# Minibinder mutations against a STAS/SEC14 domain-containing protein

The target is a STAS/SEC14 domain-containing protein from Gammaproteobacteria.

Target sequence: MSYKIKLIEELWQVHVIYHGIVTLEQRIQAVEDIVLDYADKLAPLKILVNVCDLQMILTLGEQRSFGEFLANHPRLSNAKVAVVHEPDYNPNLFIDTCAFNNGYRLAEFNRIKAAELWLSEP

Starting binder sequence: DEDEDDYLAAQRHFQLRMNKAYLKLVKLNKEDPKESNSEQIKEFRKVFKKVFDKFDESIDIDLKEEIFDFLEKRFKKILQ

Here is the predicted structure of the unmutated complex.
């Protein structure tokens, strides 16, 4: 199983955890699942993306395409996204950078609690 | 038929080196912020030139420059 999505009700946050190898199609599907299940219920979406166990295998072109997909997604325009990575390596760095440069509201953290606190801020 | 495996491995190594360099620069900026954004940008370019020089053949130059431009643009926004 390459990803799990969970609503953390006490925080009003959606947590997605990636494990191992995740294809571009699976990345896109995870986003569409979040939008389908939570975008109407949790406006605005507050999403924690945990990439600590992710093995990045996407090409740089695929990573750029996914970052643009995030930033241009109509249901994510008001979303707030925290990426949690290990202190010494962020496998999502190029995706995050492309999305951020295109206006996606994203920040990166090396501790889950720091990300949760930031997402809880208005 | 796995010339793609060699390309992907080189790309992952490049990403790892760019990743470490970027995280280090962001950390240093937090711990010892410089007064001038232009000084921070100069240091950024200096560090990343060294990474680029190590990957002359493995990654297409246009792709390397595109990735660098994305990271530099983001770094400039963080300095604001």
């Amino acid at each position: 199983m390459s990803y799990k999505i969970k609503l953390i009700e006490e925080l009003w946050q959606v947590h997605v955890i990636y494990h191992g190898i995740v294809t571009l199609e699976q990345r896109i599907q995870a986003v569409e699942d979040i939008v389908l299940d939570y975008a109407d219920k949790l406006a605005p979406l507050k999403i924690l993306v945990n990439v600590c166990d992710l093995q990045m295998i996407l090409t740089l072109g695929e990573q750029r395409s996914f970052g643009e997909f995030l930033a241009n997604h109509p249901r994510l325009s008001n979303a707030k996204v925290a990426v949690v990575h290990e202190p010494d390596y962020n496998p999502n760095l190029f995706i995050d950078t492309c999305a951020f440069n295109n206006g996606y509201r994203l920040a990166e953290f090396n501790r889950i609690k720091a990300a949760e606190l930031w997402l809880s801020e208005p | 038929d796995e010339d793609e495996d060699d390309y992907l491995a080189a790309q992952r190594h490049f990403q790892l080196r760019m990743n470490k360099a970027y995280l280090k620069l962001v950390k240093l900026n937090k711990e010892d912020p410089k007064e001038s954004n232009s000084e921070q940008i100069k240091e950024f370019r200096k560090v990343f030139k060294k990474v680029f020089d190590k990957f002359d053949e493995s990654i297409d130059i246009d792709l390397k420059e595109e990735i660098f431009d994305f990271l530099e643009k983001r770094f400039k926004k963080i300095l604001q």

All structures and binding effects described here are computed, not measured.

## 1. Q15I + N19A

This pair is predicted to diminish binding relative to the starting design, which remains the current lead. In binder helix 1, Gln15 hydrogen-bonds to target Gln63, and Asn19 to the backbone of target Asn90. Ile15 and Ala19 preserve the packing on target Leu60, Phe94, Tyr89 and Leu93, but their side chains cannot form those bonds, a plausible source of the loss.

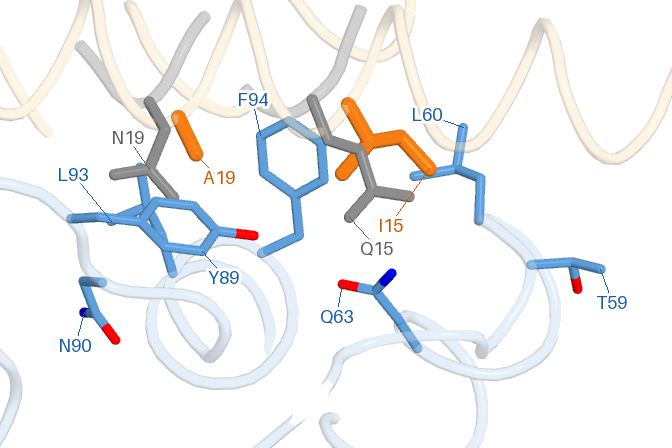
Q15I + N19A near target Gln63, Tyr89, Asn90 and Phe94, with old side chains in gray, new ones in orange and target residues in blue. Each close-up shows one of several predicted models, with close polar atoms joined by dashes; the description keeps to bonds found in a majority of the models.

## 2. Q11E + Y22D

Computed binding goes down, and the design has no reliable docked position. In the current lead, helix 1 rests Gln11 against target Thr59 and Leu60, and Tyr22 against target Leu93. Trading an aromatic ring for a short carboxylate beside a leucine could be costly, though the two mutations cannot be judged separately.

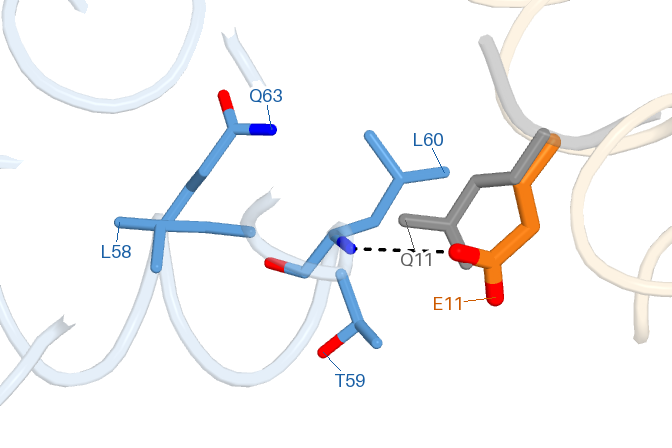
Q11E beside target Leu58, Thr59, Leu60 and Gln63.

## 3. M18K + E66D

Together these mutations are predicted to destabilize the complex severely, leaving its geometry uncertain. Binder Met18 normally touches target Phe94, while Glu66 in helix 3 forms a salt bridge with target Arg64. Lysine would bring a charge to a hydrophobic contact, and the shorter aspartate may struggle to reach the arginine.

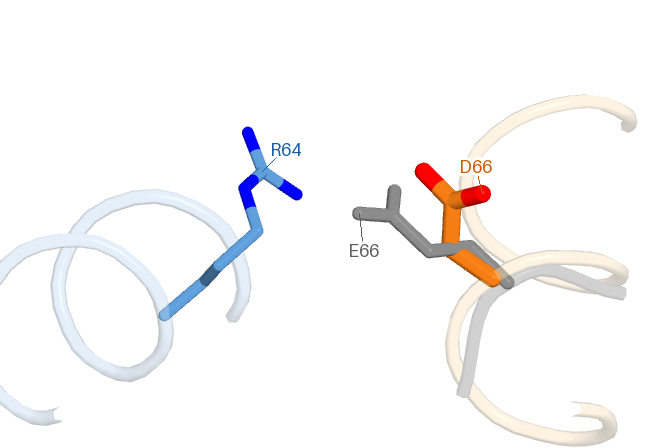
E66D and target Arg64, with the variant superimposed on the earlier design's pose.

## 4. Q15A + N19I

Computed binding falls sharply, and no dependable arrangement emerges. As in design 1, the binder gives up the side chains that hydrogen-bond to target Gln63 and Asn90. Alanine also offers little to cover target Leu60 and Phe94, which might explain the steeper drop, but position 19 differs too.

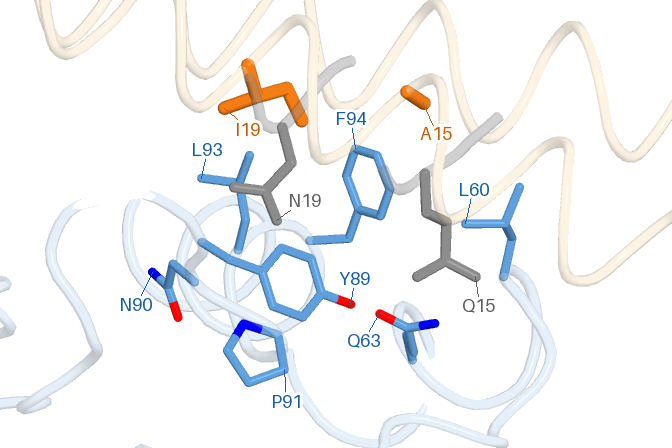
Q15A + N19I overlaid on the earlier pose, among target Leu60, Gln63, Tyr89, Asn90 and Phe94.

## 5. Q11N + L71I

This design is predicted to diminish binding and cannot be placed with confidence. Asparagine shortens the binder side chain that reaches target Thr59 and Leu60. Leu71, in helix 3, sits against target Leu93, Phe94 and Thr97, where isoleucine's branch close to the backbone may fit less well despite similar chemistry.

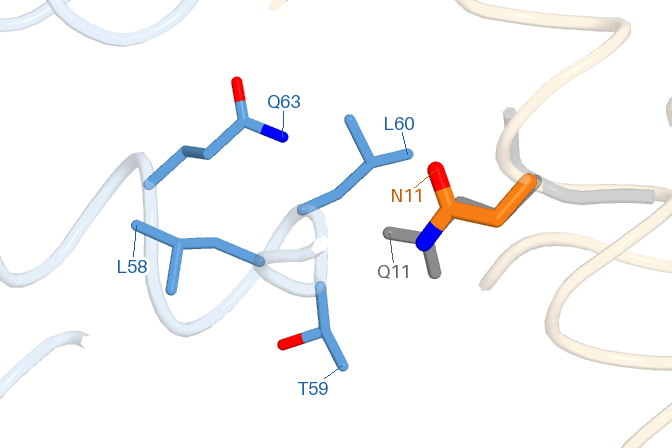
Q11N next to target Thr59, Leu60 and Gln63.

## 6. R12S + R74F

Computed binding is essentially unchanged, so the current lead stays. Binder Arg12 only grazes target Met56 and Ile57, and serine makes no lasting contact. In helix 3, Phe74 gives up the arginine's hydrogen bond to target Thr97 and salt bridge with Glu108. It still lies against Thr97 and Phe100 and now also packs against Leu93, Leu106 and Glu108, so broader packing may offset the lost polar bonds.

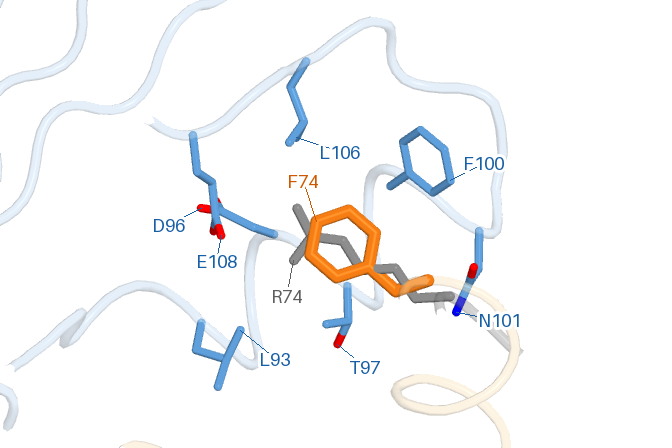
R74F among target Leu93, Thr97, Phe100, Leu106 and Glu108.

## 7. L23Q + F70Y

The predicted stability of the complex holds level, and neither mutation is kept. Binder residue 23 shifts from target Tyr89 to the neighboring Asp88. In helix 3, Tyr70 touches target Thr97 instead of Arg64, while retaining the contact with Cys98 and the backbone hydrogen bond to Asn101. These look like roughly even exchanges.

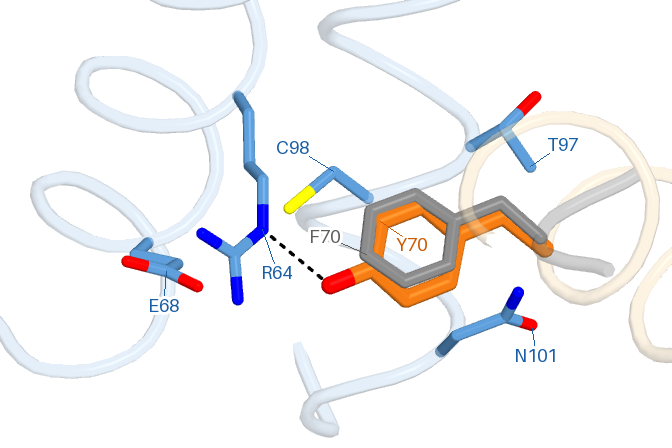
F70Y with target Arg64, Thr97, Cys98 and Asn101.

## 8. L16M + L71V

These mutations are predicted to destabilize the complex. Binder Met16 meets target Tyr89 just as leucine does. Val71, however, keeps only target Phe94 and lets go of Leu93 and Thr97. The shorter side chain is the likelier cause, since it covers less of this largely nonpolar helix face.

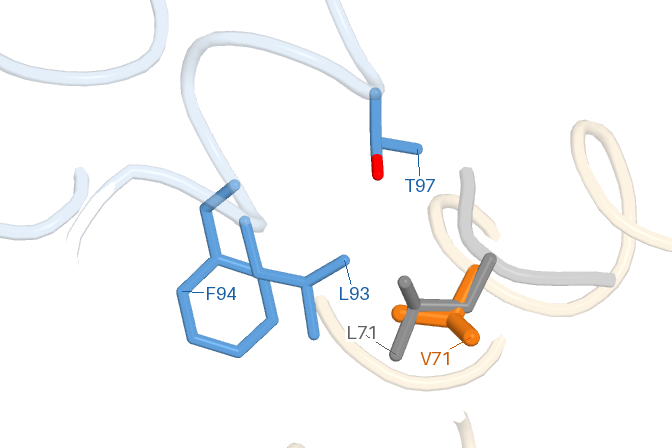
L71V facing target Leu93, Phe94 and Thr97.

## 9. Y22E + K77L

Computed binding drops, with no trustworthy model of the complex. In the current lead, Tyr22 covers target Leu93, and Lys77 in helix 3 lies along target Phe100. As in design 2, an acid at binder position 22 accompanies a loss, suggesting that Leu93 prefers a nonpolar partner, although Leu77 may contribute.

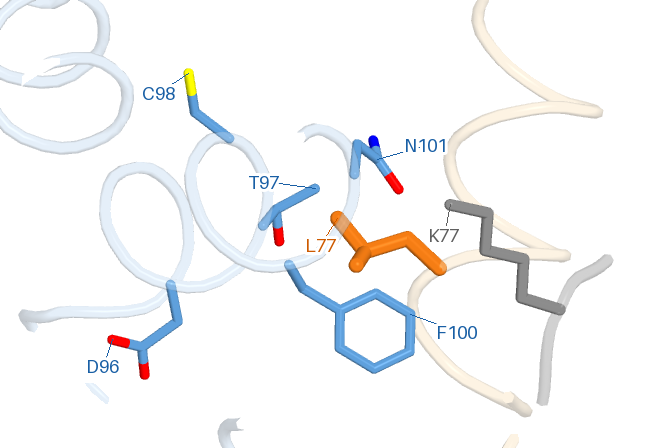
K77L near target Thr97, Phe100 and Asn101, with the variant placed on the earlier pose.

## 10. I67A

This single mutation is predicted to boost binding, and the design becomes the current lead. Ile67 in binder helix 3 touches target Leu60 and Phe94, whereas alanine touches only Phe94. The contacts alone do not explain the gain. One possibility is that isoleucine crowds this spot and a methyl group lets the helices settle together.

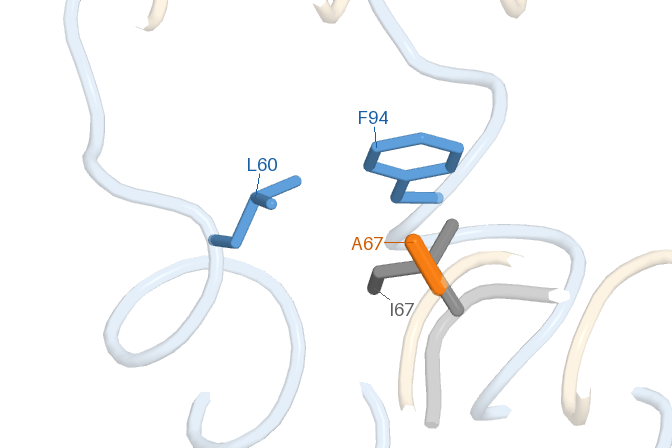
I67A beside target Leu60 and Phe94.

## 11. L16K + F70I

Computed binding rises substantially, and both mutations join Ala67 in the current lead. Binder Lys16 still packs on target Tyr89, presumably through its hydrocarbon stem. Ile70 leaves target Arg64 for Thr97, keeping the Cys98 contact and the backbone hydrogen bond to Asn101.

Along helix 1, binder Arg12, Lys20 and Leu23 gain contacts with target Ile57, Tyr89 and Asn90, respectively, while Asn19 stops packing on Asn90. This suggests that the whole binder seats better, though neither mutation can take sole credit.

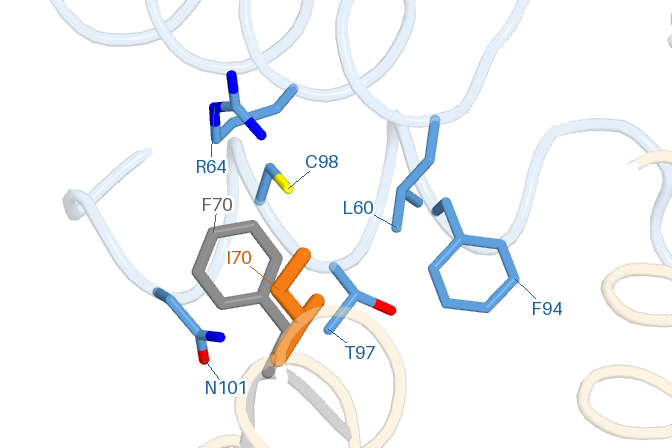
F70I amid target Arg64, Phe94, Thr97, Cys98 and Asn101.

## 12. E4R

Reversing this charge leaves computed binding about where it is, and the mutation is not retained. Neither residue at this early position in binder helix 1 engages the target consistently. Binder Leu23 loses a contact with target His85, with little apparent consequence.

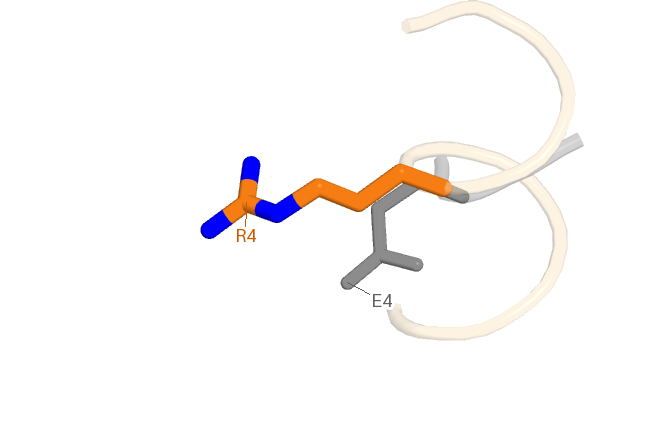
E4R, with no target residue close enough to be shown.

## 13. R12K + A67V

This combination is predicted to diminish binding greatly. Binder Lys12 loses the arginine's contact with target Ile57 and merely brushes Met56. Val67 regains target Leu60, yet binder Lys20, Leu23 and Ile70 part from target Tyr89, Asn90 and Cys98, respectively. Renewed crowding at position 67 would agree with design 10, but Lys12 may share the blame.

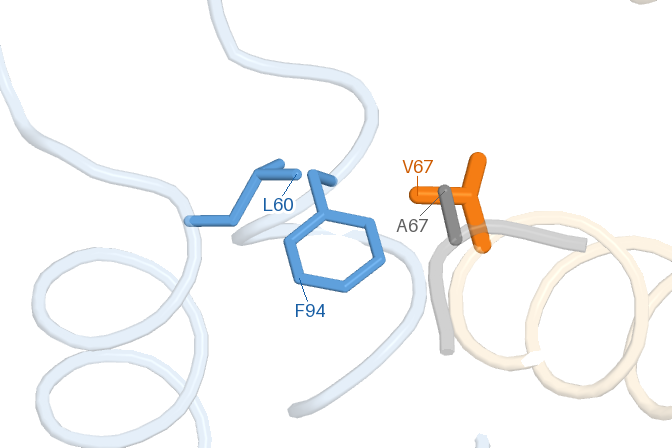
A67V against target Leu60 and Phe94.

## 14. I70T

On its own, this mutation is predicted to destabilize the complex. Binder Thr70 keeps its predecessor's partners and adds target Phe94, while Gln11 and Gln15 gain hydrogen bonds to the target backbone at Leu60 and Leu58. However, binder Gln15, Lys20 and Glu66 lose their packing on target Phe94, Tyr89 and Leu60, respectively. A small, polar side chain at 70 may support the overall fit less well than isoleucine.

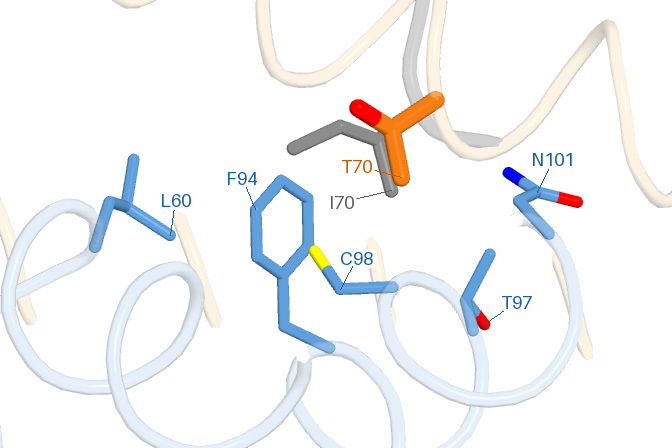
I70T near target Phe94, Thr97, Cys98 and Asn101.

## 15. Q11E + N19I

The pair is predicted to stabilize the complex and is carried into the current lead. Where binder Gln11 makes only glancing contact, Glu11 packs on target Thr59 and hydrogen-bonds to the Leu60 backbone, a natural role for a carboxylate. Ile19 gives up the bond to target Asn90 but adds Phe94 to its contacts with Tyr89 and Leu93. Binder Met18 and Ile70 also reach Phe94, while Gln15 leaves Leu60.

Fuller burial of Phe94 and the new hydrogen bond could both help. These mutations appear separately in designs 2 and 4, so those losses may reflect their partner mutations or the earlier background.

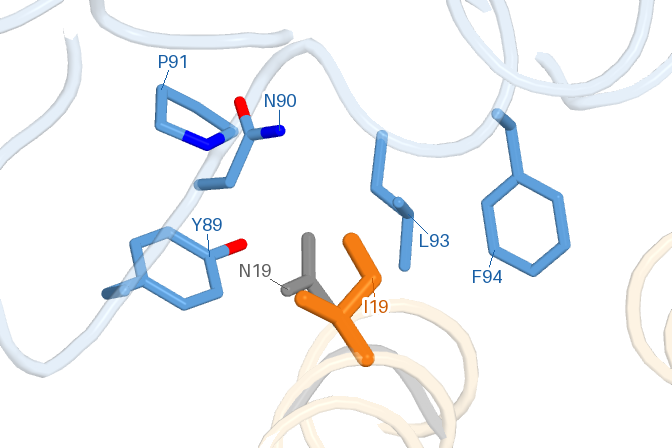
N19I alongside target Tyr89, Asn90, Leu93 and Phe94.

## 16. R45E + L71Y

Computed binding goes down steeply, and the docking becomes unreliable, so the current lead stands. Arg45 in binder helix 2 has no persistent target contact, whereas Leu71 nestles against target Leu93 and Phe94. A bulky tyrosine with a hydroxyl probably fits poorly there, although the charge reversal could disturb the binder's own fold.

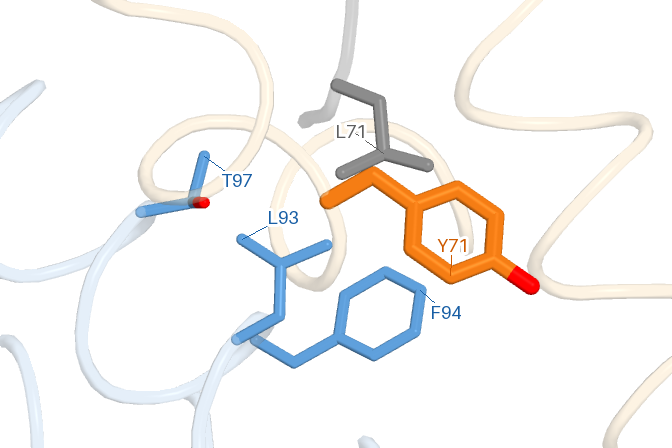
L71Y by target Leu93, Phe94 and Thr97, with the variant overlaid on the earlier pose.

## The best design

Design 15 is the best overall, carrying Q11E + L16K + N19I + I67A + F70I. Its interface is modelled with confidence, and it is predicted to bind far better than the starting design.

Final binder sequence: DEDEDDYLAAERHFQKRMIKAYLKLVKLNKEDPKESNSEQIKEFRKVFKKVFDKFDESIDIDLKEEAFDILEKRFKKILQ

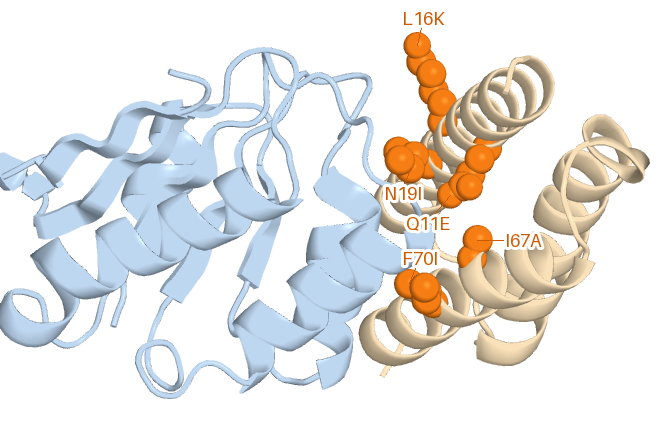
The whole final complex, with the target in pale blue, the binder in pale orange and side chains that differ from the start as orange spheres.

## What this target wants from a binder

The predictions favor close-fitting nonpolar side chains from binder helices 1 and 3 over target Tyr89, Leu93, Phe94, Thr97 and Cys98. Met18, Ile19, Tyr22, Ala67, Ile70 and Leu71 supply them, while binder Leu63 covers target Leu60. The clearest preferences, from single mutations, are alanine over isoleucine at 67 and isoleucine over threonine at 70.

Around this core, the favored binder has polar side chains with reach. Glu11 bonds to the target's Leu60 backbone, Gln15 to Gln63, and Glu66 to Arg64. Arg74 pairs with target Thr97 and Glu108, though phenylalanine appears tolerable there. The long side chains of binder Arg12, Lys16 and Lys20 lie against target Ile57 or Tyr89, and those of Lys73 and Lys77 against Asn101 and Phe100.

The predictions argue against added bulk at binder position 67, charges at 18 or 22, a shorter acid at 66, and replacing Gln15 or Leu71. Most of these cautions rest on paired mutations, so they mark likely risks rather than isolated causes.